User: A lone tryptophan sits in a loop of the binding site on this target, an RNA-binding S4 domain-containing protein from Arcanobacterium. The binder is a nanobody, numbered sequentially along its chain.

Target: MEECALRLPVKLGQFLKIVNWAESGGEARALIQSGAVEVNGAPEIRHSHQLQEGDVVALKAENGMPAAAIDTYRLVAQ

Starting nanobody: QVQLQESGGGLVQAGGSLRLSCAASGNIGRILRMGWYRQAPGKERELVAGINNLGILKYADSVKGRFTISRDNAKNTVYLQMNSLKPEDTAVYYCAVYVLLRGSTVSVKEYWGQGTQVTVSS

Folding the sequences together gives this model.
């Protein structure tokens, strides 16, 4: 599992921009609200959700295979 | 609507090499990940190698040191160089592409190639 070292806590919307899953705050909010982003195995729809050390953030495809993620990061403190 | 054109599969002797290619075309949006999966008879499809939008590479443990994934961003093409092939590498190999599409909303779509057979004989 890939690790992402960054200053924590960080909002989920900011995280999407940091890892370039989204290019803007608006795109990040839309992607999060669509249910494509999971935190610790559960969909998170709040773009302002605070991420902590040890959190696992995954991006899922629409109609993708169950339990399969496109990308997954575990957050570690910098 | 993304079309995937795979090539490079076939029959090869153990110890041999093959190179797979997968070119993506069509309404490609922004590519978040490209990769190769394989499925042997009676087994689940497994990730072989992937490369994401930051250039981070990922390999299955069984292929590390033998297989190399690479991409040509200008051609939206991903390659899998397979060296030191073993009979246990025999499988159908699938290209997968994950794209972010923008329309009335934002979505992430996955597209799969038709698969190409790789057979490694002893």
């Amino acid at each position: 599992m890939e690790e992402c070292a960054l200053r924590l806590p960080v909002k989920l919307g900011q995280f999407l921009k940091i890892v370039n899953w989204a290019e803007s705050g608006g795109e990040a909010r839309a992607l999060i609200q669509s249910g494509a982003v999971e935190v610790n195995g559960a969909p998170e729809i709040r773009h302002s959700h605070q991420l902590q050390e040890g959190d696992v953030v995954a991006l899922k495809a629409e109609n993708g295979m169950p339990a399969a993620a496109i990308d997954t990061y575990r957050l570690v403190a910098q | 609507q993304v079309q995937l054109q795979e090539s490079g599969g076939g029959l090869v002797q153990a110890g041999g090499s093959l190179r797979l290619s997968c070119a993506a075309s069509g309404n490609i949006g922004r590519i978040l990940r490209m990769g190769w999966y394989r499925q042997a008879p009676g087994k689940e499809r497994e990730l072989v190698a992937g490369i994401n939008n930051l250039g981070i590479l990922k390999y299955a443990d069984s292929v590390k040191g033998r297989f190399t994934i690479s991409r040509d961003n200008a051609k939206n093409t991903v390659y899998l160089q397979m060296n030191s092939l073993k009979p246990e590498d025999t499988a159908v190999y699938y290209c997968a592409v994950y794209v972010l599409l923008r329309g009335s909303t934002v979505s992430v779509k996955e597209y799969w190639g038709q698969g190409t057979q790789v057979t490694v004989s002893s």

What kind of evidence do we have?

Advisor: All structures and binding outcomes here are computed, not measured. Each design is compared with its parent, the best design so far.

User: Does K109Y, in CDR3, enhance affinity?

Advisor: No, predicted affinity is comparable, and the parent stays. The binder's K109 forms a salt bridge with target E62, while tyrosine simply rests against it. The charge pairing appears replaceable.

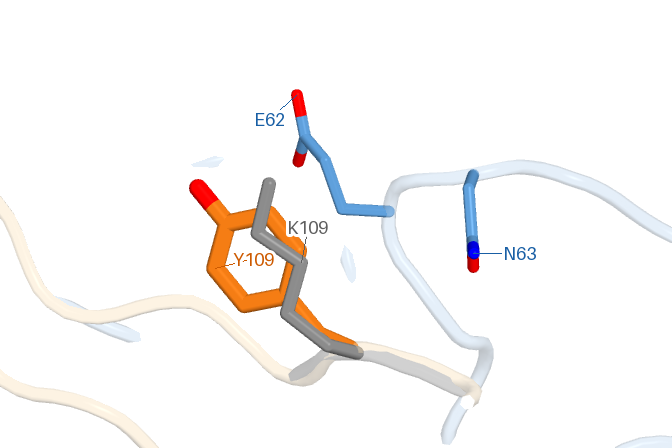
K109Y near target E62 and N63, with the old side chain gray, the new one orange and target residues blue. Only one of the repeated predictions is pictured each time, with dashes for its possible hydrogen bonds; the text goes by what most predictions agree on, which may be fewer bonds.

User: Is R30L, in CDR1, worse at binding?

Advisor: No, the two are comparable in the model. Arginine hydrogen-bonds to the backbone of target N20 and W21, that lone tryptophan, and pairs with E23 and E27. Leucine keeps only contact with E23, but binder L32 now meets W21, which may compensate. The parent stays.

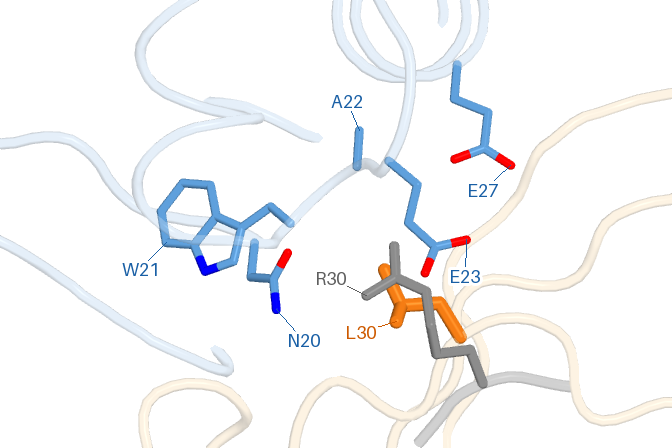
R30L near target N20, W21, E23 and E27.

User: What does L32A, also in CDR1, do to complex formation?

Advisor: It is predicted to be strongly disfavoured. Leucine only grazes target N20, W21, L59 and D71, yet with alanine the model cannot place the binder reliably. Such light contacts don't explain the loss; perhaps leucine supports the loop's shape.

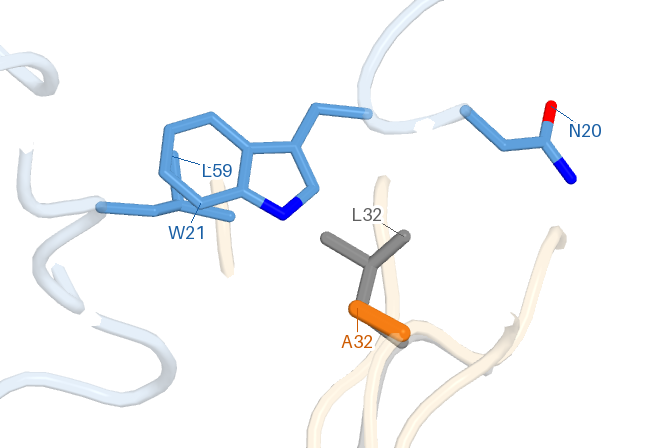
L32A near target N20, W21 and L59.

User: Which way does N52V, in CDR2, push binding?

Advisor: Downward, by prediction. Asparagine hydrogen-bonds to target D71 and Y73, whereas valine has no polar side-chain group and merely brushes D71. Losing those bonds probably outweighs a new salt bridge from binder K58 to D71.

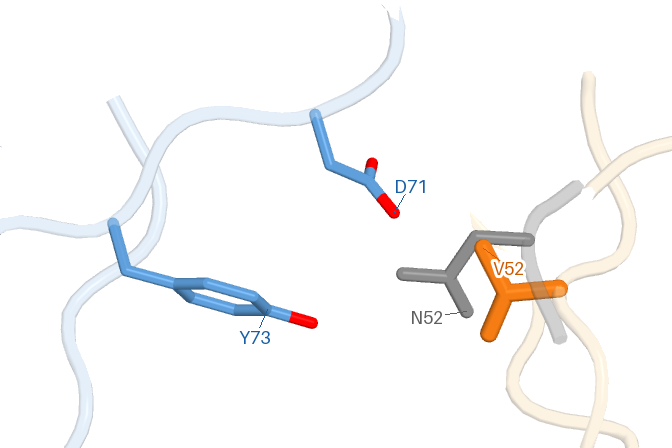
N52V near target D71 and Y73.

User: Does E110I, in CDR3, raise affinity?

Advisor: No, predicted affinity is diminished. Glutamate lies against target G64, while isoleucine meets A61 and makes a backbone hydrogen bond with N63. Binder Y98 loses A61 and K109 loses its salt bridge, so the cost may lie in disturbed neighbours.

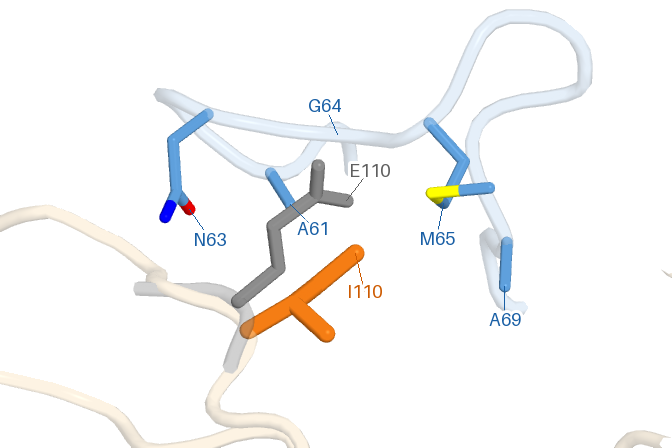
E110I near target A61, N63 and G64.

User: Does R33D, in CDR1, bind worse than the parent?

Advisor: Yes, it is predicted to be worse. Arginine lies against target I70, hydrogen-bonds to its backbone and pairs with D71. Aspartate finds contacts along A68 to I70 but cannot pair with another acid, and binder N52 also loses D71. The charge reversal likely matters.

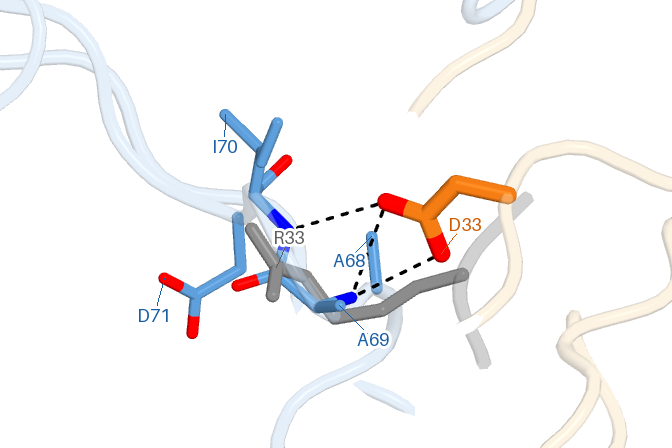
R33D near target A68, A69, I70 and D71.

User: How does K109L, in CDR3, affect complex formation?

Advisor: It is predicted to be favoured, so this design becomes the parent. Leucine trades the salt bridge with target E62 for plain contact. Tyrosine makes the same trade without benefit, and several contacts elsewhere disappear, so the contacts don't explain the gain.

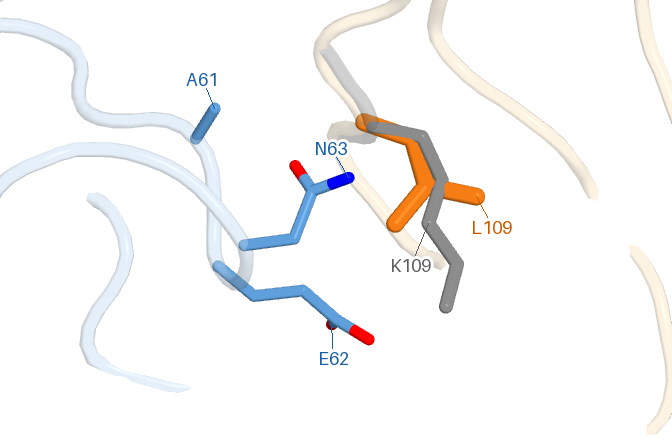
K109L near target A61, E62 and N63.

User: In which direction does Y98L, in CDR3, move binding?

Advisor: Upward in the prediction, and it joins K109L in the parent. Tyrosine touches target I70, whereas leucine settles against L59 and A61. The smaller side chain may suit that nonpolar patch and let CDR2 shift: binder K58 now reaches I70, though N52 loses D71.

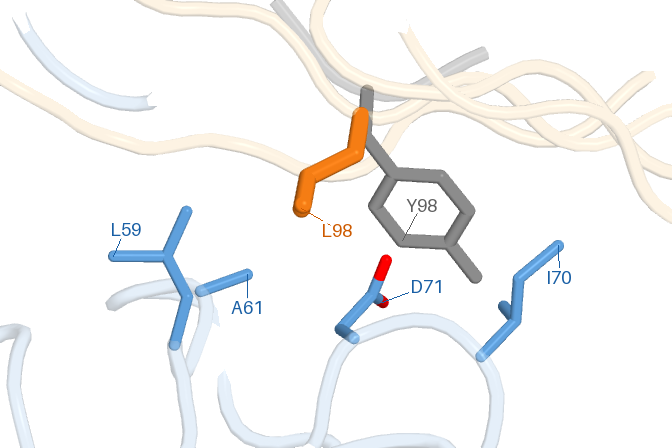
Y98L near target L59, A61 and I70.

User: Does K58Y, in CDR2, enhance affinity?

Advisor: Yes, predicted affinity is enhanced, and the parent now carries K58Y/Y98L/K109L. Lysine touches target I70, while tyrosine covers both A69 and I70. A broad, uncharged side chain plausibly suits these nonpolar residues better.

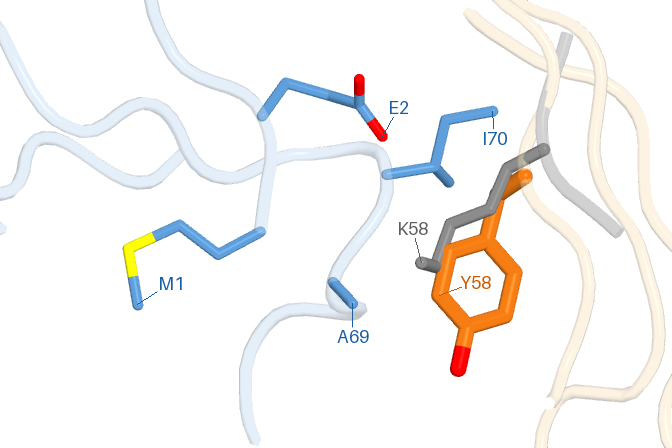
K58Y near target A69 and I70.

User: Is Y58M worse at binding?

Advisor: No, they are predicted to be comparable. Methionine keeps tyrosine's contacts with target A69 and I70 and adds M1, suggesting that an aromatic ring is optional. The parent keeps tyrosine.

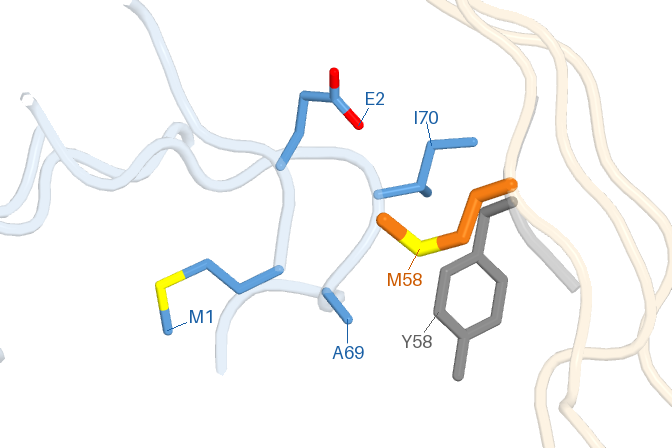
Y58M near target M1, A69 and I70.

User: What would I51T, in CDR2, do to complex formation?

Advisor: The model leaves it essentially unaffected, and the parent stands. Both isoleucine and threonine only skim target I70, so this position probably contributes little directly.

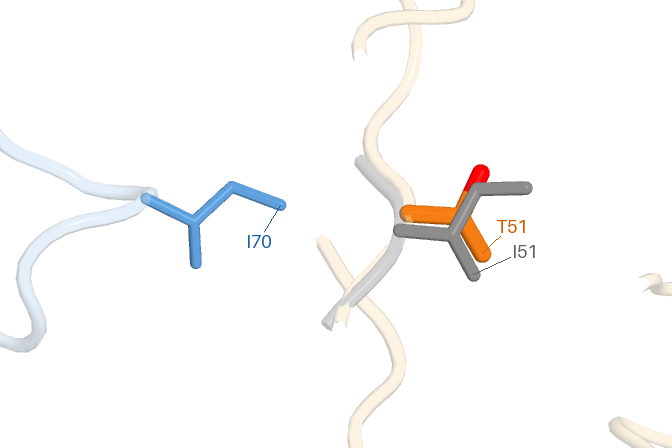
I51T near target I70.

User: Which way does Y58W push binding?

Advisor: Nowhere; predicted binding stays put, as does the parent. Tryptophan covers target A69 and I70 just as tyrosine does, and its larger ring finds no additional partner.

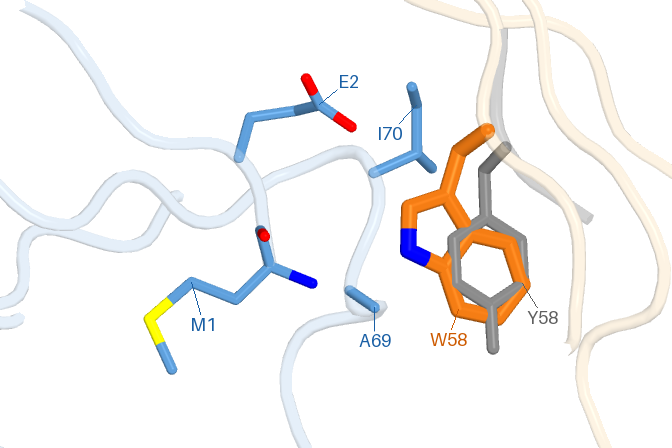
Y58W near target A69 and I70.

User: Does Y58D show enhanced affinity?

Advisor: No, predicted affinity is sharply diminished. Aspartate holds no lasting contact where tyrosine covers target A69 and I70, and binder R33 and N52 lose I70 too. A short, charged side chain seems unable to cover a surface that tyrosine, methionine and tryptophan all reach.

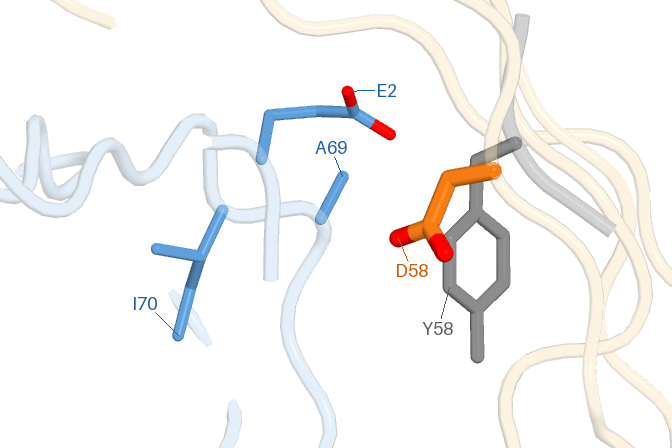
Y58D near target E2, A69 and I70.

User: Is V106I, in CDR3, a worse binder?

Advisor: No, predicted binding is comparable, so valine stays. It sits against A30 and L31 on a target helix, and isoleucine keeps both while adding E27. The extra carbon seems to fit without helping.

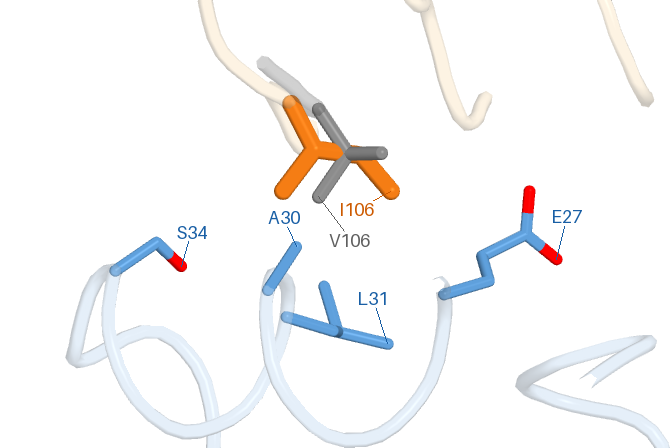
V106I near target E27, A30 and L31.

User: What is the outcome of G50I, in CDR2, for complex formation?

Advisor: It is predicted to be heavily disfavoured. Glycine hardly meets target I70, while isoleucine presses against it. Binder R33 then loses its contact with I70, and I56 leaves target Y73. The added bulk probably crowds out its neighbours.

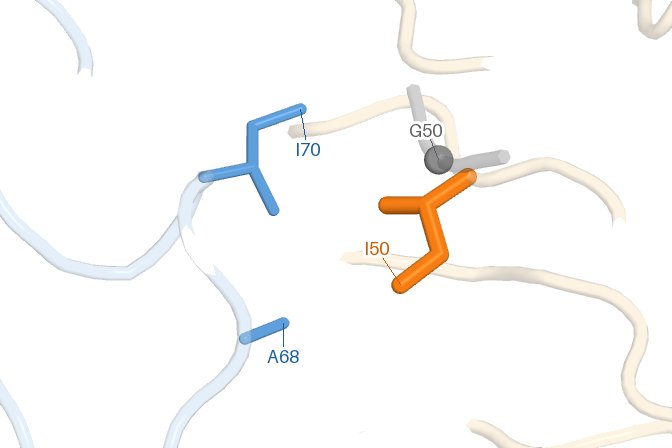
G50I near target A68 and I70.

User: Where does N52L, in CDR2, take binding?

Advisor: Steeply downward, by prediction. Leucine preserves asparagine's contact with target I70 but not its hydrogen bond to Y73, and binder I56 and Y58 lose contacts too. Together with N52V, this suggests the position needs its polar amide.

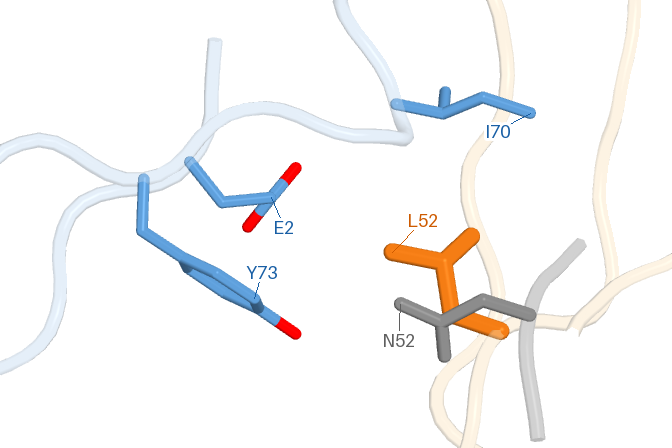
N52L near target I70 and Y73.

User: Does R33L, in CDR1, improve affinity?

Advisor: No, predicted affinity is greatly diminished. Leucine still touches target I70 but gives up the salt bridge with D71. Aspartate also loses that pairing, so arginine's combination of reach and positive charge appears important.

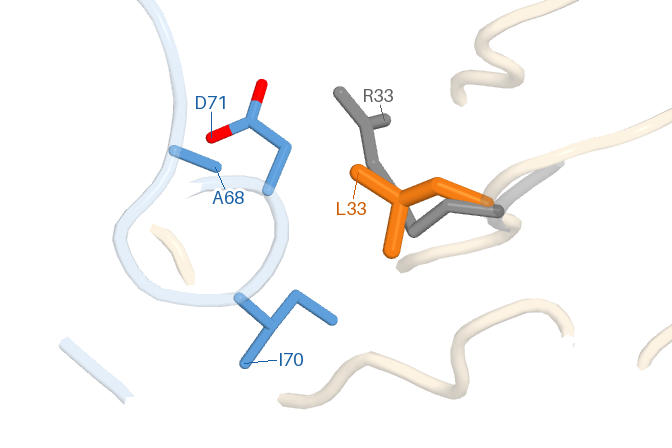
R33L near target I70 and D71.

User: Is L109Q, in CDR3, worse at binding?

Advisor: No, the model finds them comparable, and leucine stays. Glutamine hydrogen-bonds to target E62 where leucine rests against it, while binder S107 loses its own bond to E62. The position evidently need not be hydrophobic.

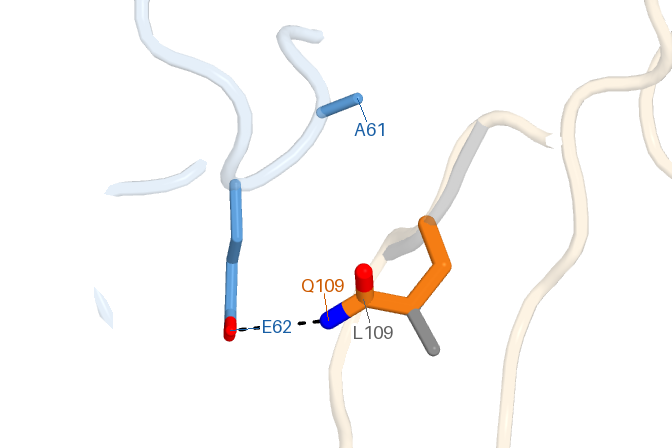
L109Q near target A61 and E62.

User: Which design is best overall?

Advisor: K58Y/Y98L/K109L, which is predicted to bind far better than the start, with a confidently modelled interface.

Final nanobody: QVQLQESGGGLVQAGGSLRLSCAASGNIGRILRMGWYRQAPGKERELVAGINNLGILYYADSVKGRFTISRDNAKNTVYLQMNSLKPEDTAVYYCAVLVLLRGSTVSVLEYWGQGTQVTVSS

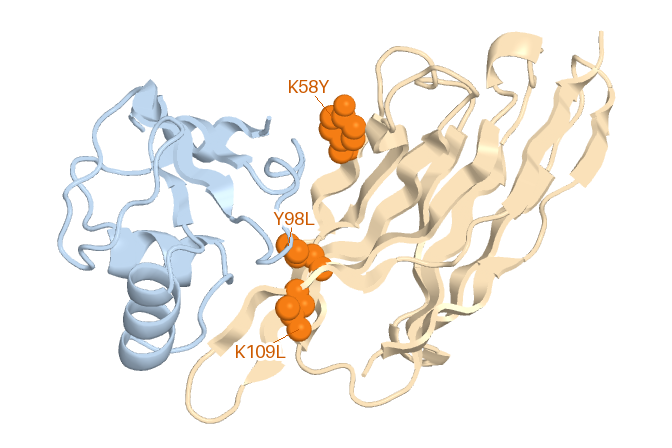
The final complex, with the target pale blue, the binder pale orange and side chains that differ from the start as orange spheres.

User: What does this target want from a binder?

Advisor: The predictions favour a close fit around target A69, I70, D71 and Y73. On the binder, that means arginine at 33 to pair with D71, asparagine at 52 to hydrogen-bond with Y73, glycine at 50 to leave room, and a large uncharged side chain at 58 to cover A69 and I70.

They also favour leucine over tyrosine at binder position 98, and leucine or glutamine at 109 beside target E62. Binder L32 and E110 are best retained despite their sparse contacts. Binder V106 covers the target helix, with isoleucine serving equally well, and R30 makes many polar contacts yet tolerates leucine.

The edits to avoid, by these predictions, are alanine at 32, aspartate at 33 or 58, leucine at 33, isoleucine at 50 or 110, and valine or leucine at 52.